Researcher: The target is a restriction endonuclease from Actinoplanes, possibly just one domain of it: MLADRVAALMRSGGWRHVTVTASMGNLGTDVVGVAADGRRWVLRCHRDPARLDPADVHRFADAVRQMRRAEVTMLVIAGTAPGPVLHAAAKAGVTVVDADSLSWWTSLQS

The starting design is a 71-residue minibinder: MLKLNIYAPADREQLEIAAEFGRAVLRFLDTDDDSIVHIRYFYDDDGGEEREEEVDLTEEELEERLEEYRR

The predicted pose of the binder on its target:
Amino acid sequence: MLADRVAALMRSGGWRHVTVTASMGNLGTDVVGVAADGRRWVLRCHRDPARLDPADVHRFADAVRQMRRAEVTMLVIAGTAPGPVLHAAAKAGVTVVDADSLSWWTSLQS
Amino acid sequence: MLKLNIYAPADREQLEIAAEFGRAVLRFLDTDDDSIVHIRYFYDDDGGEEREEEVDLTEEELEERLEEYRR
């Protein structure tokens, strides 16, 4: 699934201790890892952007803050992130990654 | 050709983070040399108004940026 492929790319890129877990707040699947520079990354992988809204972003950011020594908080979206979600993420300090087309998702599946 | 979009605050650490992840994606997918990471970054100017700028970077350009950030 998307999270498994994101974990694989992080491991290939040198992240250590990469773990895929059920999401904090039940929104999808999280990937946690430690970059070579020691920074902790928490990524939430979401396959359906149509069901993602600004409140989900705030809940994600709050959950990470409560549990946390994460230096990087990121949403990885299989599809196009809605404008309101991008706005909420900007205010919450969450980096957002998407692709303009299904090619991002299709490339990860090949 | 892949176009990966990353939205991040205009902060040196955040831009480094964006570039690092973008490079990892392009390398993992073993994409064409034409594939890019599109970074949109935002900041508040002196008047408190939110500004946004953007840049397209190939894998080679991402490598150069990461070396600069790590100096």

What does the site look like?

Modeller: The binder's first strand pairs with the target's backbone at Val96 and Asp98. Its first helix covers a hydrophobic patch including target Leu9, Trp41, Leu43, Met74 and Val97, with Asp37 and Arg39 at the rim. Its second strand reaches target Ala90. All structures and binding effects here are model predictions, and experiments might disagree.

Researcher: Call the best design so far the template. The first step is I17V/F21H/F28D. Binder Ile17 touches target Trp41 and Val72, Phe21 fills the hydrophobic patch, and Phe28 lies against target Ala8, Leu9 and Ser12. Is this favourable for binding?

Modeller: No, it is predicted to be strongly unfavourable, with no reliable bound structure. Putting polar side chains where two phenylalanines cover greasy surface is the likely cost.

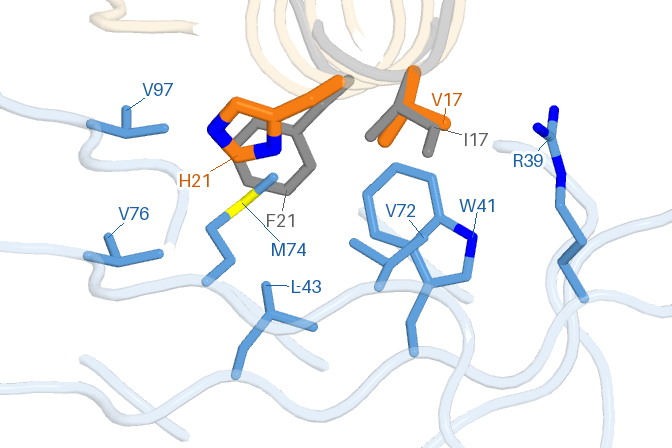
F21H and I17V, overlaid on the template's pose near target Trp41, Val72 and Met74, with old side chains gray, new ones orange and target residues blue. The close-ups each come from a single predicted structure, whose polar contacts are dashed; only those that persist from model to model count as bonds in the text.

Researcher: Next is I17A/E50M, shrinking the same isoleucine and replacing a glutamate that grazes target His87. Does binding get worse or better?

Modeller: Better, the prediction says, so this becomes the template. Ala17 still reaches target Trp41 and Val72, and Met50 meets target Ala90. Less bulk may seat the helix better, or methionine may add nonpolar contact; this step cannot separate them.

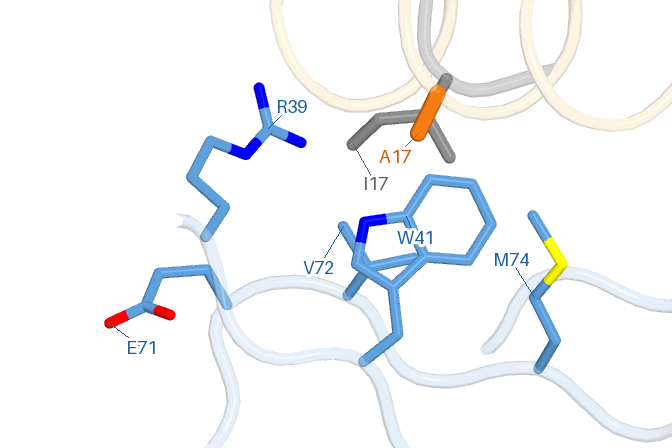
I17A beside target Trp41 and Val72.

Researcher: Take L2F/L4Q/A24R/V25I. The old residues touch target Trp104, Val97, Trp15, and Leu9 with Trp104, respectively. Can I order it without losing binding?

Modeller: No, predicted binding drops sharply. Phe2 and Ile25 keep their partners, but Gln4 only brushes target Val97, and Arg24 lies against target Gly13 and Trp15. Two polar swaps at nonpolar contacts are plausible culprits.

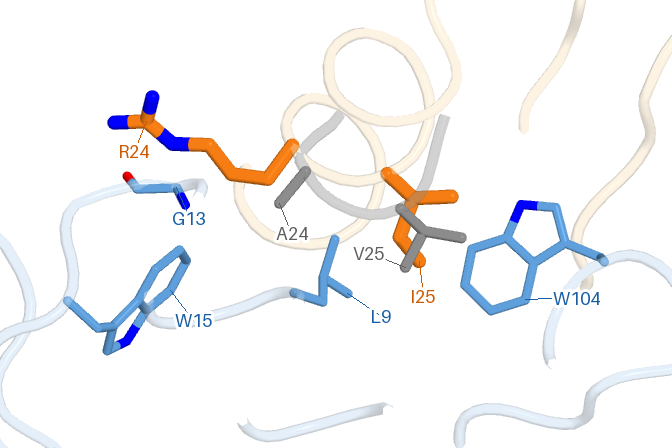
A24R and V25I with target Leu9, Gly13, Trp15 and Trp104.

Researcher: In E13D/F28K/R40K/F42L, binder Glu13 has a backbone hydrogen bond with target Arg39, Phe28 covers target Ala8, Leu9 and Ser12, Arg40 grazes target Leu86, and Phe42 touches target Ala90. Which way does affinity shift?

Modeller: Downward, as modelled. Asp13 forms a salt bridge with target Arg39, Lys28 touches target Leu9 and Leu108 and hydrogen-bonds to Ser110, Lys40 has no lasting contact, and Leu42 keeps its partner. The polar gains apparently cannot repay two lost rings.

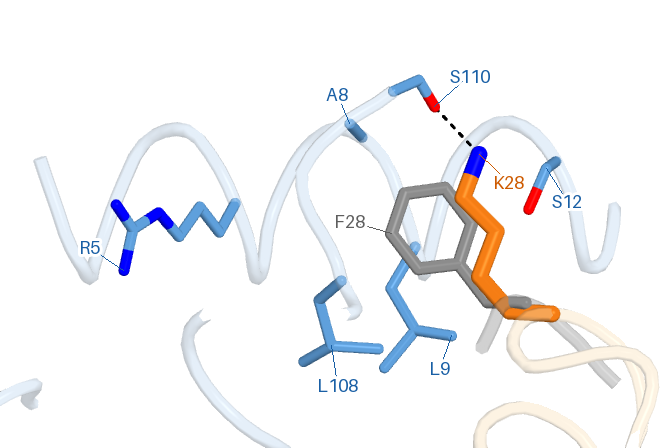
F28K near target Leu9, Leu108 and Ser110.

Researcher: Now K3R/N5P/A17V/F28Y, revisiting positions 17 and 28. Binder Lys3 skims target Ala99, and Asn5 bonds to target Asp98 through backbone and side chain. Can this out-bind the template?

Modeller: No, the prediction is a tie. Pro5 keeps the backbone bond, Val17 keeps alanine's partners, and Tyr28 still covers target Ala8 and Leu9, while Arg3 makes no stable contact. The main contacts survive, which may explain it.

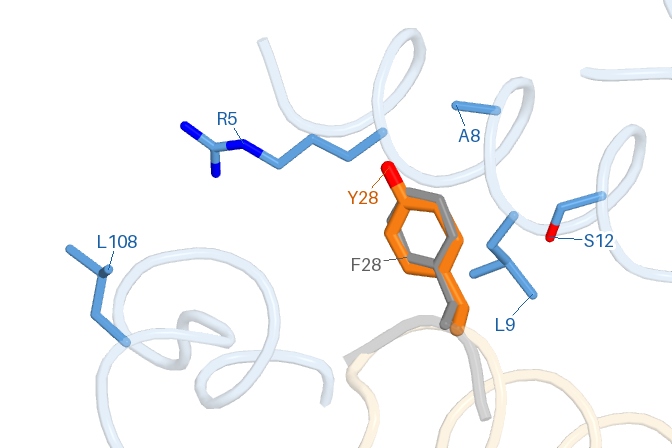
F28Y beside target Ala8, Leu9 and Ser12.

Researcher: I'm considering N5S/A8L/F28Y. Besides that asparagine and phenylalanine, it changes binder Ala8, which hardly reaches target Thr95. Better or worse than the template?

Modeller: Worse; computed binding drops. Ser5 keeps only the backbone bond, Leu8 presses against target Thr95, and Tyr28 retains phenylalanine's partners. Since tyrosine also appears in the tie, I suspect the strand swaps, perhaps through crowding by leucine.

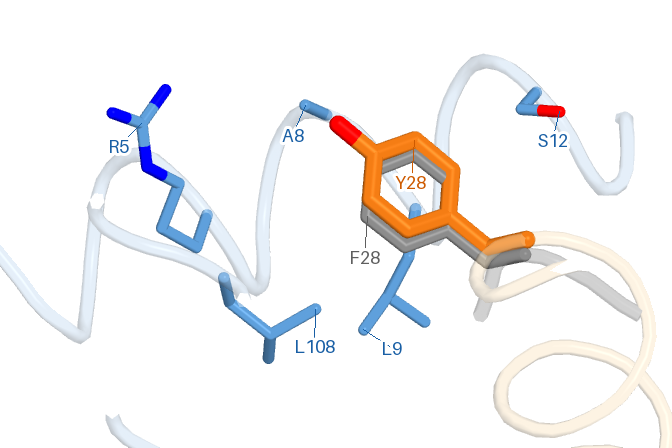
F28Y with target Arg5, Ala8, Leu9 and Ser12.

Researcher: What about P9Y/E16H/F21Y/A24I? Binder Pro9 touches target Gly93, Glu16 sits near the like-charged target Asp37, Phe21 fills the patch, and Ala24 meets target Trp15. Is it favourable?

Modeller: No, very unfavourable in the prediction, which finds no convincing complex. Tyr21 would probably bury a hydroxyl among nonpolar groups, and Tyr9 and Ile24 may be too bulky.

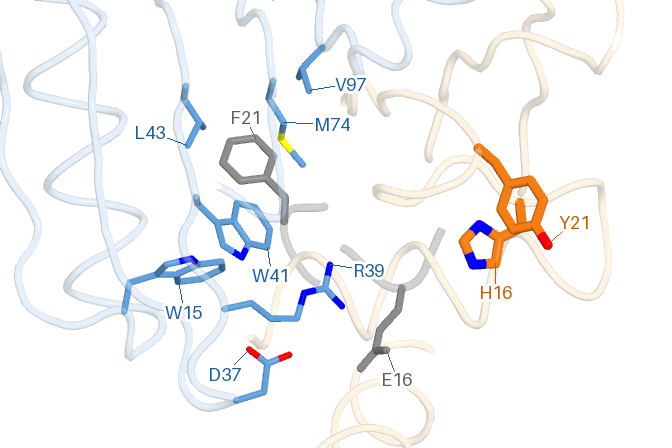
F21Y and E16H, overlaid on the template's pose near target Asp37, Arg39, Trp41 and Met74.

Researcher: A17V/F42M alters the binder's contacts with target Trp41 and Val72, and with Ala90. Worse or better?

Modeller: Worse, most likely, by the model. Val17 keeps its partners and Met42 adds target His87, but binder Phe21 loses target Val6. Valine features in an earlier tie, so losing the flat ring at 42 is the likelier cause.

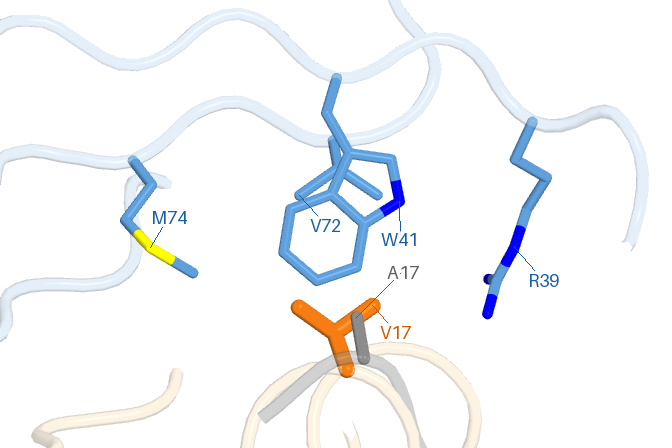
A17V beside target Trp41 and Val72.

Researcher: F21L/L29K/F42M replaces both those phenylalanines, plus binder Leu29, which touches target Trp104 and Leu108. Can I order it without losing binding?

Modeller: No, binding is expected to fall. Leu21 no longer reaches target Val6, Leu9 or Leu43, Lys29 has no lasting partner, and Met42 touches target Leu86 and Ala90. Leucine seems too small to fill the patch, though the other swaps may contribute.

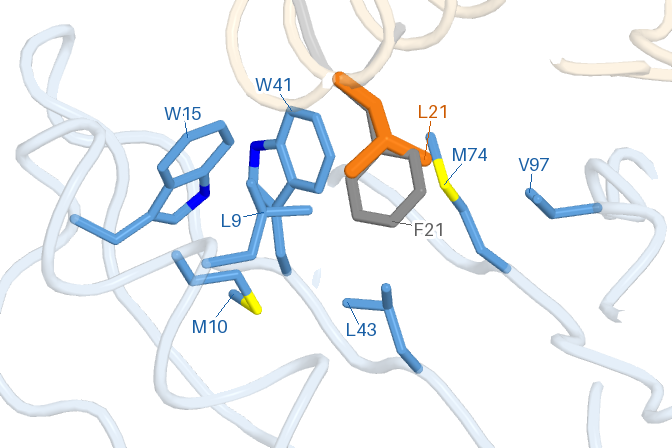
F21L among target Leu9, Trp41, Leu43, Met74 and Val97.

Researcher: In P9V/E13Q/F42L, the old residues contact target Gly93, Arg39 and Ala90, respectively. Which way does affinity move?

Modeller: Downward; predicted affinity drops. Val9 shifts to target Ala90, Leu42 stays on that same residue, and Gln13 loses the bond to target Arg39. Again a loss accompanies a nonaromatic residue at 42, though it is not isolated.

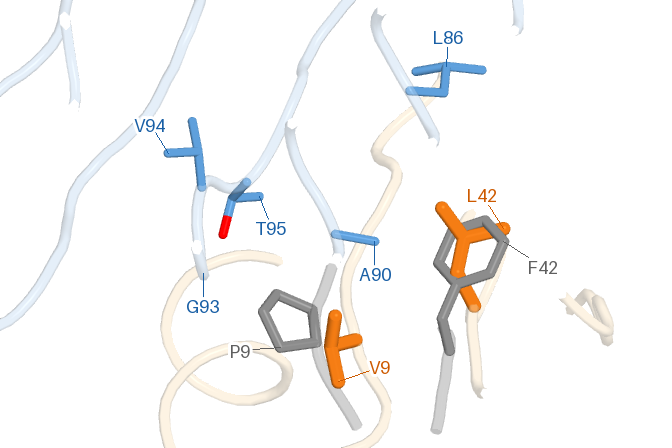
P9V and F42L near target Ala90 and Gly93.

Researcher: E16A/F42Y removes the binder's charge near target Asp37 and changes the ring on target Ala90. Can it out-bind the template?

Modeller: No, they tie in the model. Ala16 makes no stable contact and Tyr42 stays on target Ala90. This suggests that either ring serves and that the repulsion costs little.

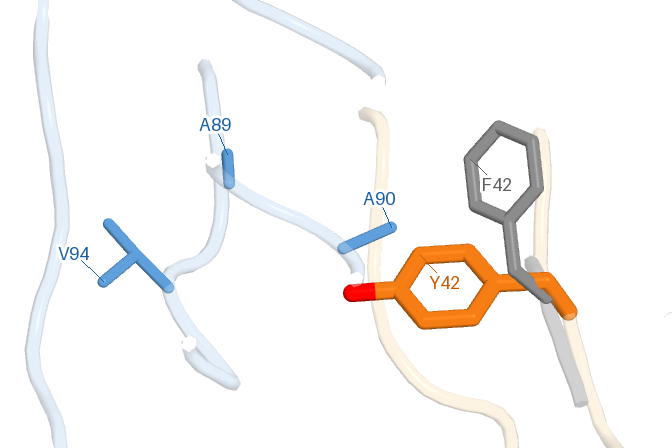
F42Y near target Ala89, Ala90 and Val94.

Researcher: V25M/F42L changes that ring again, along with binder Val25, which touches target Leu9 and Trp104. Better or worse?

Modeller: Worse; modelled binding weakens. Met25 additionally reaches target Val97 and Leu42 keeps target Ala90, but binder Leu4 and Leu29 lose target Val97 and Leu108, respectively. Methionine may displace its neighbours, or the missing ring may be responsible.

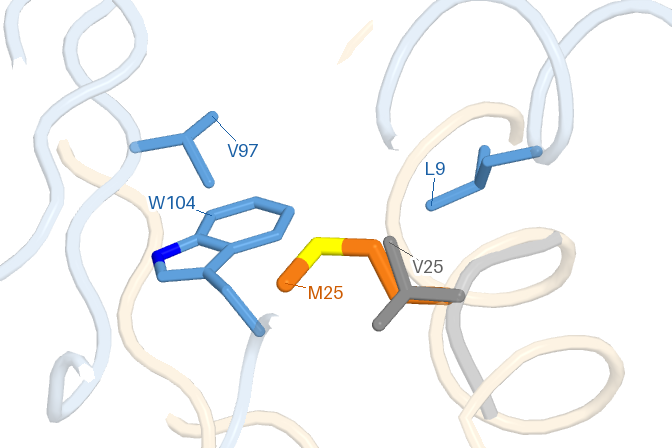
V25M with target Leu9, Val97 and Trp104.

Researcher: Consider N5P/P9A/T31A. Binder Asn5 bonds to target Asp98, Pro9 touches target Gly93, and Thr31 is a loop residue without a regular partner. Is this favourable?

Modeller: Yes, it is predicted to be favourable, and it becomes the template. Pro5 preserves the backbone bond, Ala9 meets target Ala90, and Ala31 stays free. Binder Leu29 gains target Leu102 and Trp105. Proline may stiffen the strand while the small alanine lets it settle, but neither earns sole credit.

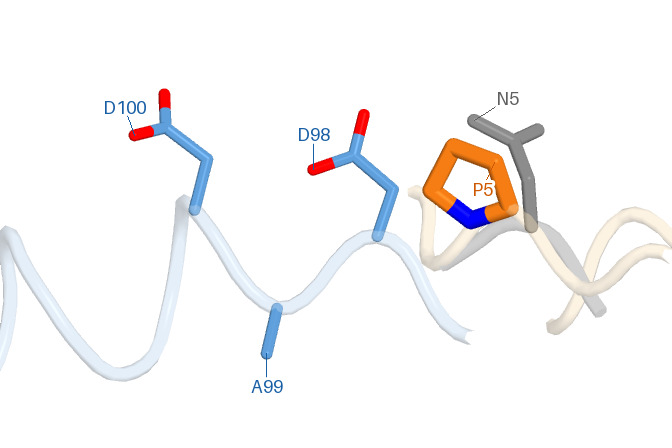
N5P beside target Asp98, Ala99 and Asp100.

Researcher: Next, Y7Q/A17R/F21L/F42Y. Binder Tyr7 touches target Leu86 and pairs with Val96. Ala17 and Phe21 keep their places, and Phe42 now touches target His87 and Ala90. Worse or better?

Modeller: Much worse, by the prediction, with no dependable binding arrangement. Two rings leave nonpolar contacts and a long, charged arginine enters where alanine fits, which probably undermines the core.

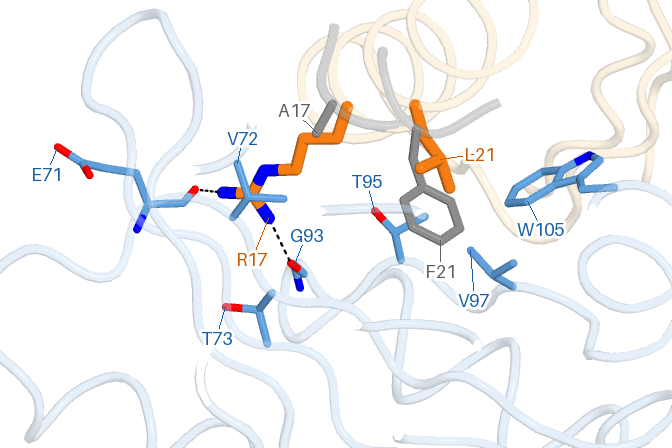
F21L and A17R, with target Val72, Thr95 and Val97 drawn.

Researcher: A17E/F28M replaces the alanine on target Trp41 and Val72, and the ring now on target Ala8, Leu9 and Leu102. Can I order it without losing binding?

Modeller: No, predicted binding declines. Glu17 forms a salt bridge with target Arg39 but leaves Trp41, and Met28 misses target Leu102. The new charge pair seems poor compensation for lost hydrophobic contact.

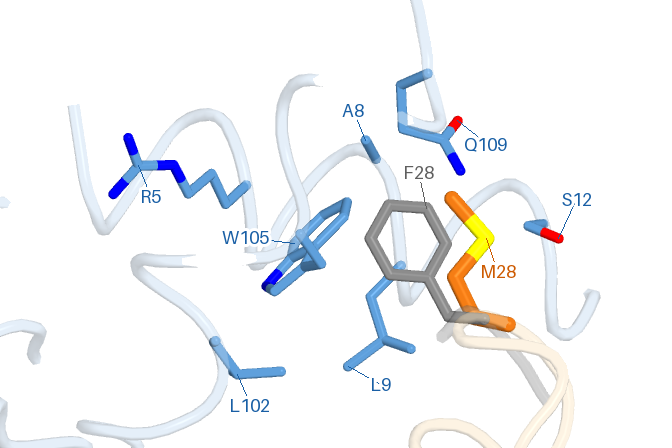
F28M near target Ala8, Leu9 and Leu102.

Researcher: In Q14H/M50E/E53D, binder Gln14 touches target Gly93, Met50 lies against target His87 and Lys91, and Glu53 has no steady partner. Which way does affinity go?

Modeller: Neither way; computed affinity is about unchanged. His14 hydrogen-bonds to the backbone of target Gly93, Glu50 forms a salt bridge with target Lys91, and Asp53 stays free. These polar bonds may offset methionine's lost packing.

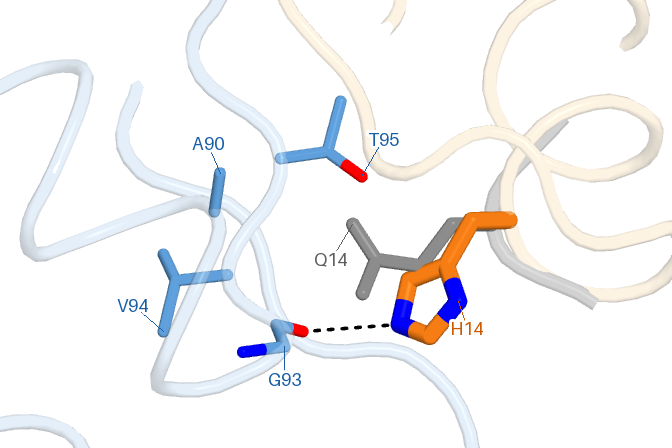
Q14H beside target Gly93, Val94 and Thr95.

Researcher: Take D11S/Q14E/E49R/V55I. Of the old residues, only Gln14 has a regular contact, with target Gly93. Can this out-bind the template?

Modeller: Yes, it is predicted to, and becomes the template. Glu14 keeps that contact and adds a hydrogen bond to target Thr95, while the others stay off the interface. That bond may help, but Gln14 also makes it in several weaker variants, so the contacts do not fully explain the gain.

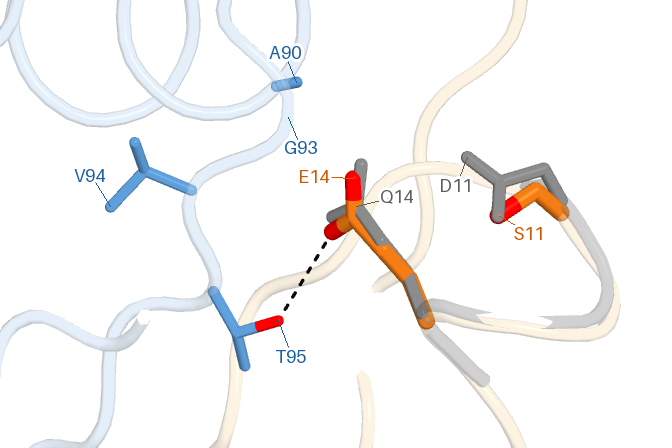
Q14E and D11S, with target Gly93 and Thr95 drawn.

Researcher: D32P/E67R changes a loop residue and one in the binder's second helix, neither in steady contact with the target. Better or worse?

Modeller: Neither; predicted binding is about the same, so the template stays. Pro32 reaches target Trp105 and Arg67 remains free. The added contact is probably too peripheral to matter.

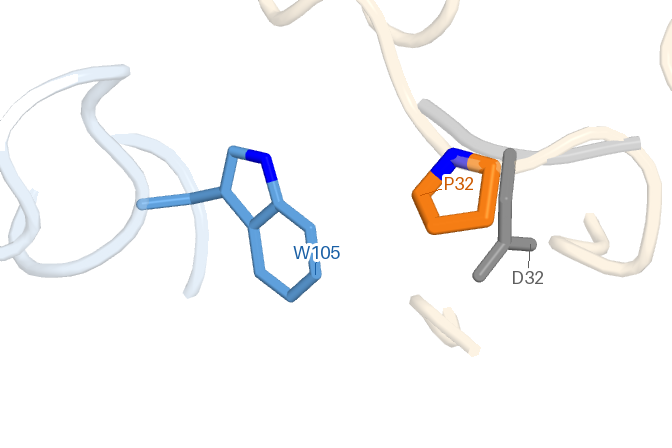
D32P beside target Trp105.

Researcher: Which design is best overall?

Modeller: The one carrying N5P/P9A/D11S/Q14E/I17A/T31A/E49R/E50M/V55I, with a confidently modelled interface and far better predicted binding than the start: MLKLPIYAAASREELEAAAEFGRAVLRFLDADDDSIVHIRYFYDDDGGRMREEEIDLTEEELEERLEEYRR

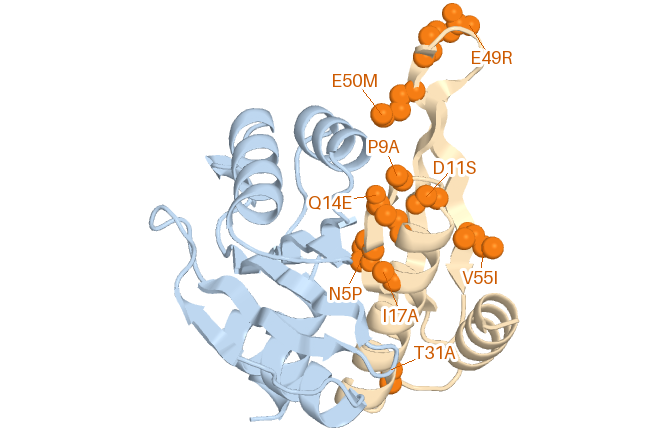
The final complex, with the target pale blue, the binder pale orange and side chains that differ from the start as orange spheres.

Researcher: So what does this target want from a binder?

Modeller: The predictions favour a paired strand beside a hydrophobic helix face, though combined swaps make each assignment an inference. On the strand, keep binder Pro5 and Tyr7 bonded to the backbone of target Asp98 and Val96, with a small residue at 9. On the helix, keep Phe21 in the central patch, an aromatic ring at 28 over target Ala8 and Leu9, small nonpolar residues at 17, 24 and 25, and leucine at 29. Position 42 suits phenylalanine or tyrosine against target Ala90. At the rim, binder Glu14 can bond to target Thr95, and positions 16 and 50 appear tolerant.

Avoid charges at 17, 24, 28 and 29, and avoid replacing the rings at 21, 28 and 42 with aliphatic chains. In these predictions, a new salt bridge does not rescue a variant that gives up the core's hydrophobic contacts.